# Reading a nanobody interface with CutC, one swap at a time

The starting design is a 121-residue nanobody (VHH) modelled against CutC, a PF03932 family protein from the Bacteroidota/Chlorobiota group. The structures and outcomes here are all computed predictions, with no measured affinities behind them.

Target sequence: MNILLEIAIDGISEGLAAVRAGADRLEVCSRLDVGGLTPEEKLVQSLRKAMRIPIYCMVRPREGGFVYSPAEFQLMLADVEKFKSWKSDGIVAGFLKADGAIDTAQTIEFVRAAAPLPVTFHRAFDETPDLLHALENVIECGVARILTSGGKANAFAGKYMLRELVLRARERVEILAGGGVRPWNVRRIIDSTGVAEVHSAARDEKGLFQESVVAELRKEIPADKRRSG

Starting design: QVQLVETGGGLVQPGGSLRLSCAASGFDFDYYILGWARQVPGKGLEWVSYITRLGVSIYQDSVKGRFTISRDNAKSTVYLQMNSLKPEDTAVYYCATGRAAWLLAGVGSSWGQGTQVTVSS

Modelled complex:
Amino acid sequence: MNILLEIAIDGISEGLAAVRAGADRLEVCSRLDVGGLTPEEKLVQSLRKAMRIPIYCMVRPREGGFVYSPAEFQLMLADVEKFKSWKSDGIVAGFLKADGAIDTAQTIEFVRAAAPLPVTFHRAFDETPDLLHALENVIECGVARILTSGGKANAFAGKYMLRELVLRARERVEILAGGGVRPWNVRRIIDSTGVAEVHSAARDEKGLFQESVVAELRKEIPADKRRSG
Amino acid sequence: QVQLVETGGGLVQPGGSLRLSCAASGFDFDYYILGWARQVPGKGLEWVSYITRLGVSIYQDSVKGRFTISRDNAKSTVYLQMNSLKPEDTAVYYCATGRAAWLLAGVGSSWGQGTQVTVSS
Repeated sequence: MNILLEIAIDGISEGLAAVRAGADRLEVCSRLDVGGLTPEEKLVQSLRKAMRIPIYCMVRPREGGFVYSPAEFQLMLADVEKFKSWKSDGIVAGFLKADGAIDTAQTIEFVRAAAPLPVTFHRAFDETPDLLHALENVIECGVARILTSGGKANAFAGKYMLRELVLRARERVEILAGGGVRPWNVRRIIDSTGVAEVHSAARDEKGLFQESVVAELRKEIPADKRRSG
Repeated sequence: QVQLVETGGGLVQPGGSLRLSCAASGFDFDYYILGWARQVPGKGLEWVSYITRLGVSIYQDSVKGRFTISRDNAKSTVYLQMNSLKPEDTAVYYCATGRAAWLLAGVGSSWGQGTQVTVSS
């Protein structure tokens, strides 16, 4: 079983180290200390020049919640056009209404603007009041992937809901397990949920990026590379 | 077993129209995303459009405003209405189902056998 390893980074040296250690895809942000904001042009263009693995760029203009004014949303759409011109491989965003429900109107318009780039709906999904209802809404918006902890503080705590999301998705959307994914829990998360993709910021207990955490995650992830048949 | 059968291709002059049909069976058609991809000579496989269960349609930029995807869930059929055809639309067109990521990437989707569209004067 080939499990895709996505690593979140907010600097060029971290991106290079993540690839070196076995990352399959990068989520490119600024300010990972606040969960990730829109990255700067220099970072995205440097990564594009330096590597061939997929880079998915965050579109999140500010800290705080995921209810965006029309003006904020227009800025986010403009950022999508920039990332398409800079040869990004995907876009990451999330849109909620004030009551916590998925903002399907903004999500559909964003997905249409991003095409042909796939959109990952980020952990704003975990703030919705009913994750199974939100799942169906996000699928109907044409989103390609959902980054989720199963509605809990971390993916291990959310593993039963993650399993339910995978089953209910019925291959219509990719479930990307994220939130506290570590070398010591990633196998148990994969085995109990059936996700094919996992996400980590690969940070130590001090919050610092560690190439060794990426390498350890890679080692723990099942490989079908030795399958003969 | 998933089966997808495309029809409706042919030769057409620039500015003309064609309507492609894809008859599907072997899966819960009403539940899944359906789409079209095309193989342009010398350029490989590229995504064209997909449509969600309830009719949200998404298009590649080069076909927006000219192509319309639709589905008839009662008939398990997806359509591609192609208007204002250009020579660069010449390709083998494939119907596909799968998740949005696969349809956009052209990887891991279930495919039909394709129908040729040729746009030339």

Numbering is sequential along each chain and follows no antibody scheme. In the binder's CDR1, Asp28 forms a salt bridge with target Arg170, while Tyr31 and Tyr32 lie against target Arg170 and Arg172. CDR2 runs along the target's Ile108, Val111, Arg112, Glu140 and Gly142. CDR3 reaches target Glu171, Arg172 and Glu174 through Arg99, Ala144 through Ala100, and Pro116 and Pro118 through Leu104. From the framework, Trp47 rests on target Ala115 and Pro116, and Asp61 pairs with target Lys84.

Each step makes one swap in the binder and compares it with the running best, initially this design.

## 1. p.Gly55Arg

Per the model, p.Gly55Arg probably impairs recognition of the target severely. Gly55, in CDR2, only grazes target Glu140, and the arginine variant has no reliable pose. Glycine allows backbone angles that other residues resist, so the loop may need it for shape. The swap is dropped.

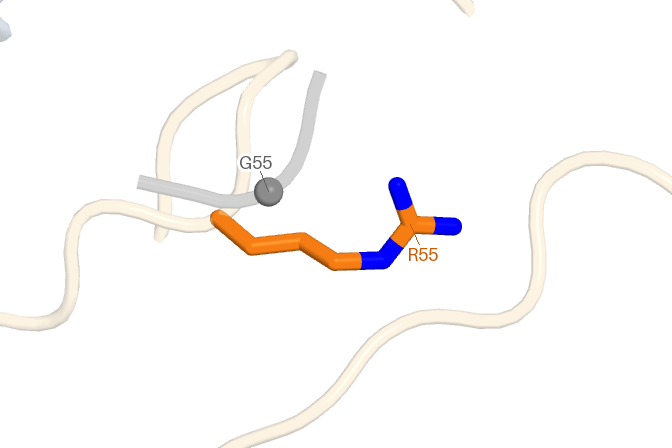
Close-up of p.Gly55Arg, with the old side chain gray and the new one orange; target residues, blue in these views, are too distant to appear here. Dashes in these pictures mark polar contacts in a single prediction; a bond that most other predictions lack is treated as absent in the text.

## 2. p.Tyr31Val

With p.Tyr31Val, the binder's predicted affinity falls. The CDR1 tyrosine lies against target Arg170 and Arg172, which valine hardly reaches. Elsewhere, binder Ala101 gains contact with target Ala144, and binder Arg99 loses its salt bridge to Glu171. An aromatic ring plausibly suits the flat, charged ends of arginines better than a short branched chain does. Tyr31 stays.

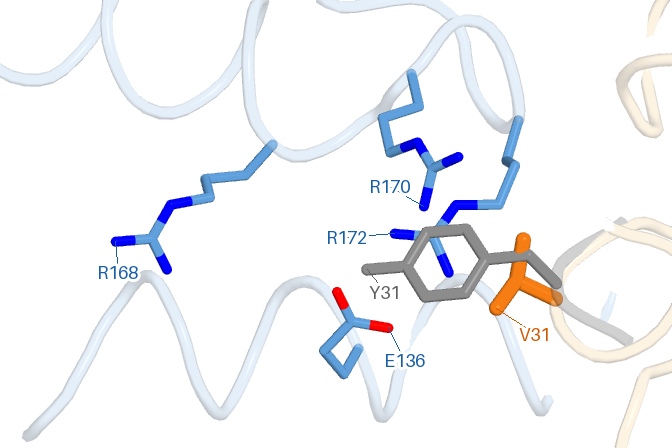
The p.Tyr31Val swap beside target Arg168, Arg170 and Arg172.

## 3. p.Thr52Ser

The p.Thr52Ser mutant is predicted to be strongly affinity-reducing. Thr52, in CDR2, packs against target Glu140 and hydrogen-bonds to both its side chain and its backbone. Serine keeps the hydroxyl, yet the model cannot place the variant with confidence. Threonine's methyl group may fill space and hold that hydroxyl in position, so even a conservative swap can be costly. Thr52 remains.

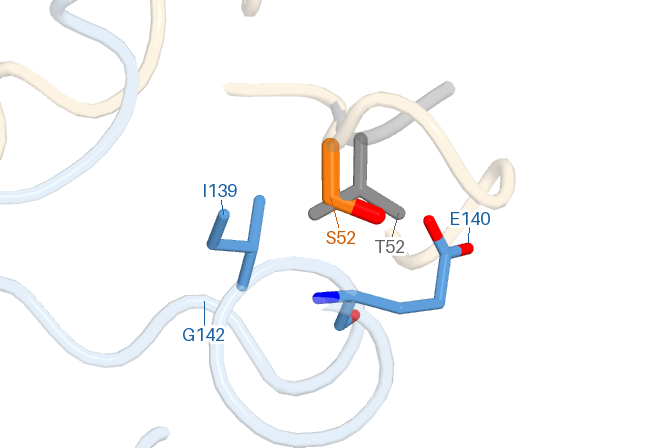
The p.Thr52Ser variant laid onto the earlier pose, with target Ile139, Glu140 and Gly142.

## 4. p.Leu104Gly

Basically, p.Leu104Gly pushes predicted binding far downward. Leu104, in CDR3, covers target Pro116 and Pro118, and without its side chain no convincing pose emerges. Proline rings offer a nonpolar surface that suits leucine; glycine probably leaves it bare and loosens the loop as well. The leucine is retained.

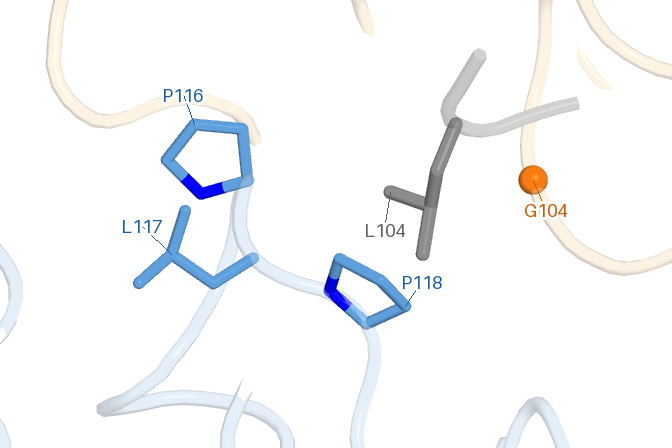
The p.Leu104Gly variant laid onto the earlier pose, with target Pro116, Leu117 and Pro118.

## 5. p.Arg53Tyr

Judged against the running best, p.Arg53Tyr confers greatly diminished binding in the model. Arg53, in CDR2, merely brushes target Glu140, yet the tyrosine variant has no dependable placement. So faint a contact does not explain the result, though losing a positive charge near the glutamate might contribute. The swap is discarded.

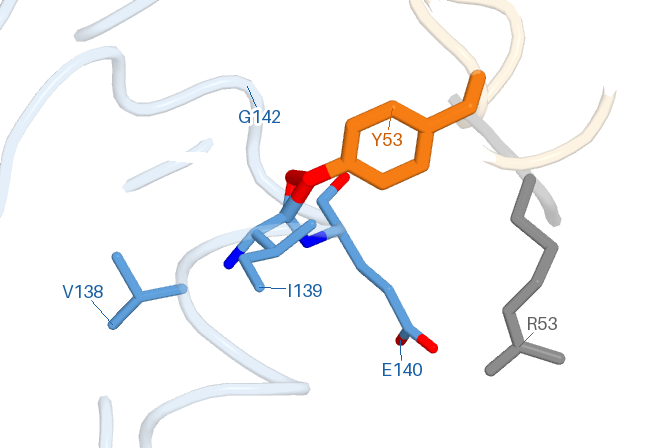
The p.Arg53Tyr swap near target Val138, Ile139, Glu140 and Gly142.

## 6. p.Ser57Glu

For p.Ser57Glu, the prediction flags affinity as sharply down. Ser57, in CDR2, hydrogen-bonds through its backbone to target Arg112. Glutamate could in principle pair with that arginine, but the variant yields no trustworthy pose. Perhaps the longer, charged side chain disturbs the backbone's approach. Ser57 stays.

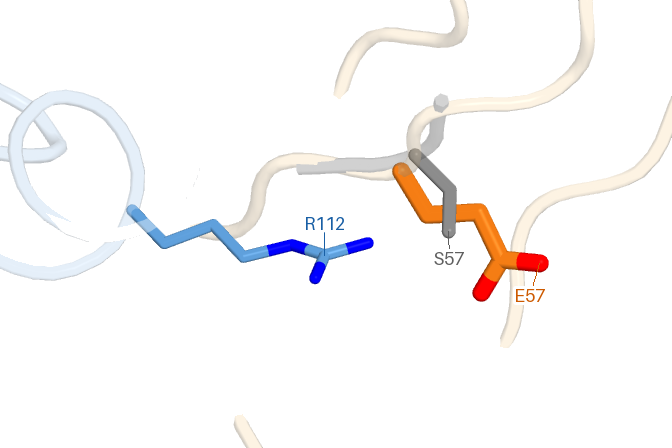
The p.Ser57Glu swap beside target Arg112.

## 7. p.Thr52His

Per the model, p.Thr52His probably does major harm to recognition. Threonine's hydrogen bonds and packing at target Glu140 again give way to an uncertain pose. Histidine can hydrogen-bond too, but its ring is bulkier and places the polar atoms differently. With smaller and larger replacements both faring badly, the site seems to need threonine's particular shape, which is kept.

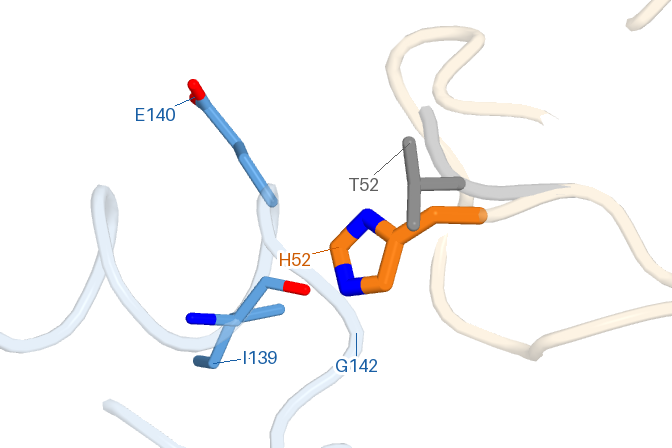
The p.Thr52His swap with target Ile139, Glu140 and Gly142.

## 8. p.Ala100Pro

With p.Ala100Pro, the binder's predicted affinity rises. Both the old and the new CDR3 residue sit against target Ala144. Proline offers more nonpolar surface and restricts the backbone, so it may fit more snugly or hold the loop in a suitable shape. This variant becomes the running best.

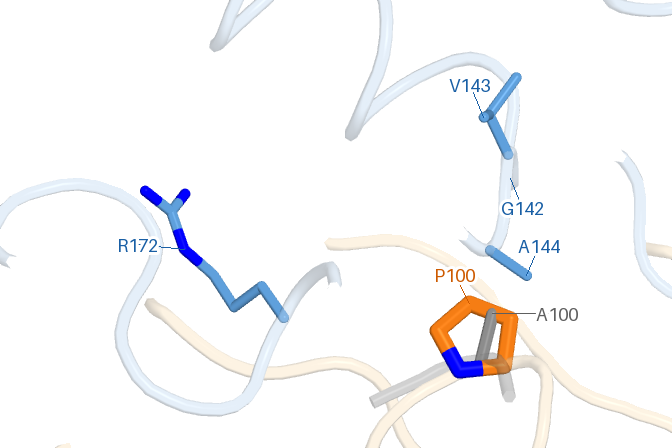
The p.Ala100Pro swap with target Gly142, Val143, Ala144 and Arg172.

## 9. p.Arg99Ser

The p.Arg99Ser mutant is classed by the model as affinity-enhancing. In the running best, this CDR3 arginine packs against target Glu171 and Val173 and forms a salt bridge with Glu174, but it also sits near the like-charged Arg227. Serine makes a backbone-to-backbone hydrogen bond with Glu171, touches Arg172 and hydrogen-bonds to Glu174. Meanwhile, binder Val56 loses contact with target Glu140. Relief from repulsion and the new hydrogen bonds plausibly outweigh the lost salt bridge. Ser99 joins Pro100 in the running best.

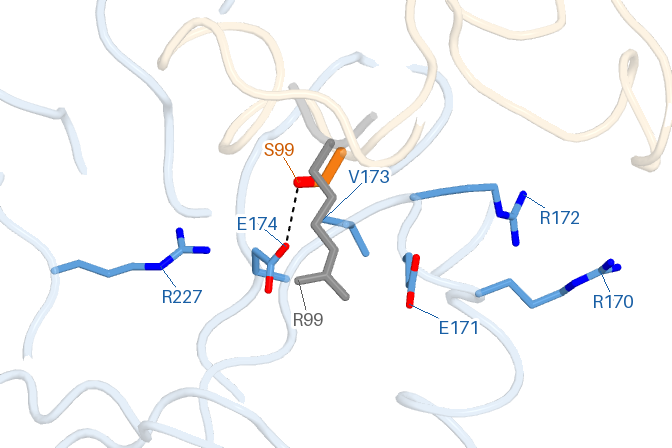
The p.Arg99Ser swap among target Glu171, Arg172, Val173, Glu174 and Arg227.

## 10. p.Trp102Leu

Basically, p.Trp102Leu moves predicted binding upward. At this stage Trp102, in CDR3, hydrogen-bonds to target Glu174, whereas leucine makes no lasting contact. Binder Ser99 also stops packing against target Arg172. These losses do not explain the gain; a smaller side chain may simply let the loop settle more easily. Leu102 is carried forward.

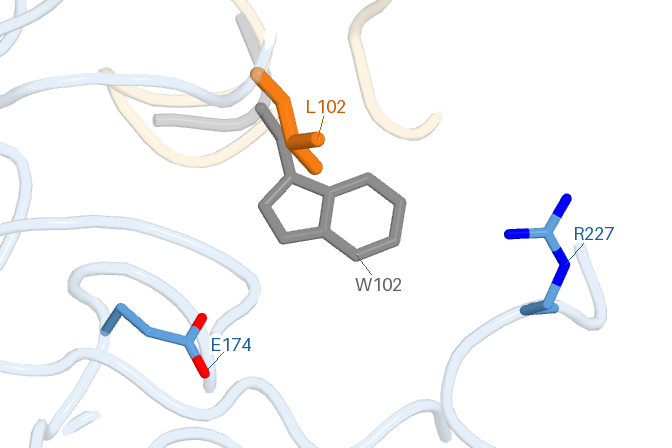
The p.Trp102Leu swap near target Glu174 and Arg227.

## 11. p.Asp30Gly

Judged against the running best, p.Asp30Gly confers essentially no change in predicted binding. Neither residue at this CDR1 position keeps steady contact with the target. Binder Ser99 regains its packing against target Arg172, while binder Asp28 loses its salt bridge to Arg170. Those shifts may offset each other, or both may matter little. Asp30 stays.

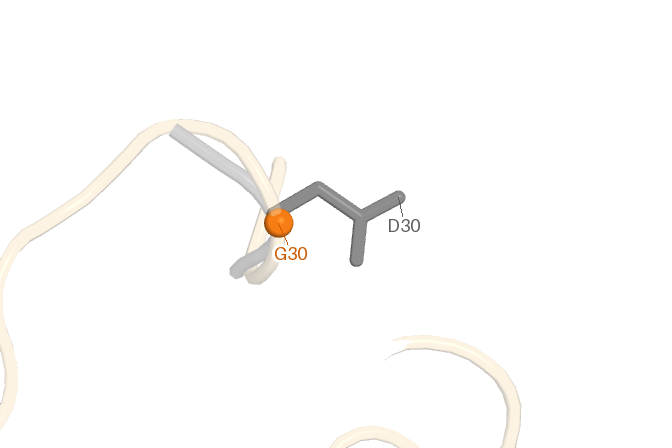
The p.Asp30Gly swap, with no target residue near enough to be drawn.

## 12. p.Tyr31Phe

For p.Tyr31Phe, predicted affinity comes out about flat. Tyr31 now only skims target Arg170 and Arg172, and phenylalanine packs against both, to no clear benefit. Read alongside the earlier valine variant, this suggests that the ring is useful and the hydroxyl dispensable, although the two swaps are made in different backgrounds. The running best is unchanged.

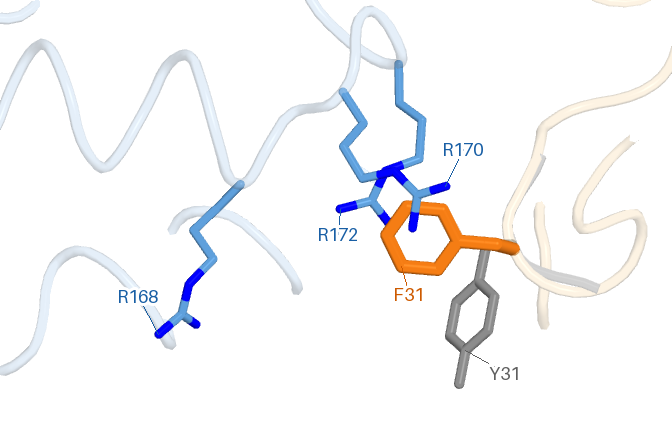
The p.Tyr31Phe swap beside target Arg168, Arg170 and Arg172.

## 13. p.Val56Arg

Per the model, p.Val56Arg probably weakens recognition drastically. Val56, in CDR2, makes a hydrophobic contact with Ile108 on a target helix, and the arginine variant cannot be placed reliably. A long, positive side chain likely fits poorly against isoleucine and may be repelled by nearby target Arg112. Valine is kept.

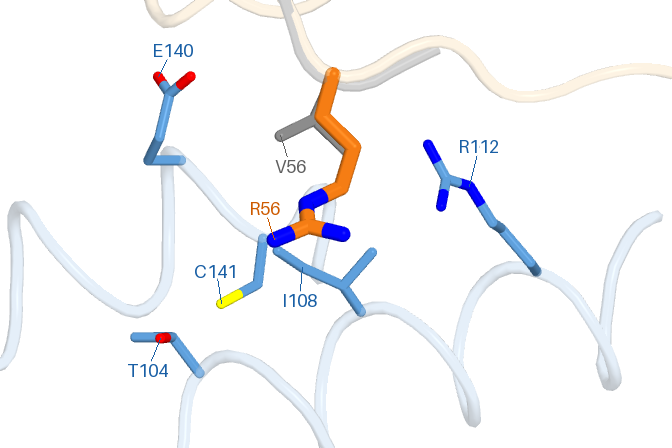
The p.Val56Arg variant laid onto the earlier pose, with target Ile108, Arg112 and Glu140.

## 14. p.Ala101Glu

With p.Ala101Glu, the binder's predicted affinity falls. Ala101, in CDR3, lightly touches target Ala144 and Arg145, and glutamate forms a salt bridge with Arg145. That new contact does not account for the decline. The cost of stripping water from the charge, or repulsion from target Glu174, may exceed the benefit. The swap is not adopted.

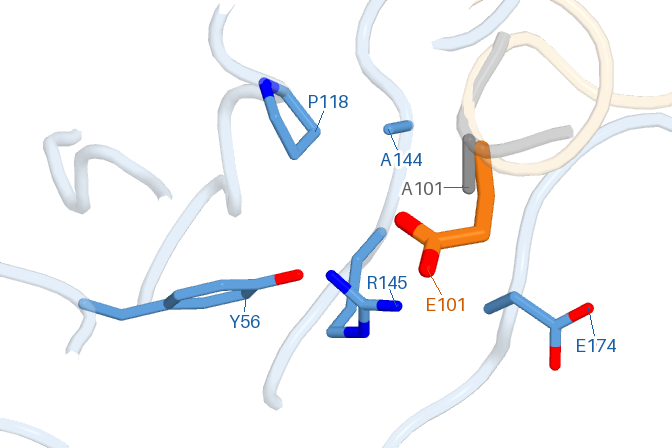
The p.Ala101Glu swap with target Pro118, Ala144, Arg145 and Glu174.

## The resulting design

The best design overall comes from step 10 and carries p.Arg99Ser, p.Ala100Pro and p.Trp102Leu, all in CDR3. It is predicted to bind far better than the start, and its interface is modelled with confidence.

Final design: QVQLVETGGGLVQPGGSLRLSCAASGFDFDYYILGWARQVPGKGLEWVSYITRLGVSIYQDSVKGRFTISRDNAKSTVYLQMNSLKPEDTAVYYCATGSPALLLAGVGSSWGQGTQVTVSS

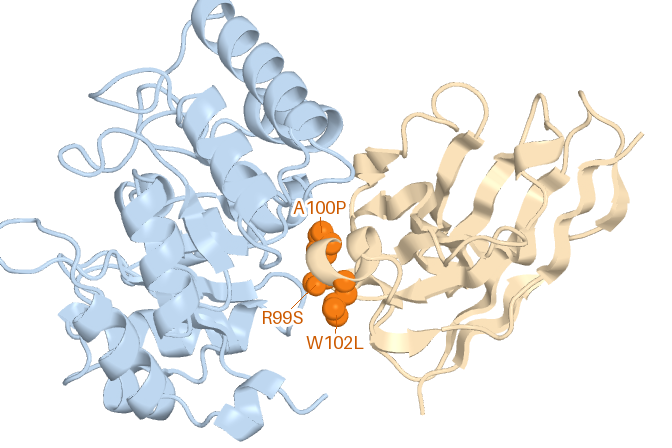
The final complex, with the target pale blue, the binder pale orange and the side chains that differ from the start as orange spheres.

## What this target wants

The predictions favor leaving the binder's CDR2 intact. Thr52 supplies a compact, branched, hydrogen-bonding side chain at target Glu140, with Leu54 alongside, while Tyr50 bonds to the backbone of target Gly142. Hydrophobic Val56 and Ile58 meet target Ile108 and Val111, and small Ser57 offers its backbone to Arg112. Gly55 and Arg53 appear worth keeping despite their faint contacts.

The target's nonpolar loops are served by binder Trp47 at Ala115 and Pro116, Leu104 at Pro116 and Pro118, and Pro100 across Gly142 to Ala144. Around target Arg170 and Arg172, the models favor aromatic rings at binder positions 31 and 32. Binder Asp28 pairs with Arg170, though that bridge may be dispensable.

In CDR3, the predictions prefer small, neutral serine at 99, proline at 100 and leucine over tryptophan at 102. They argue against arginine close to target Arg227, against stripping the side chain from Leu104, and against long charged residues at binder positions 55, 56, 57 and 101, even where an opposite charge lies nearby.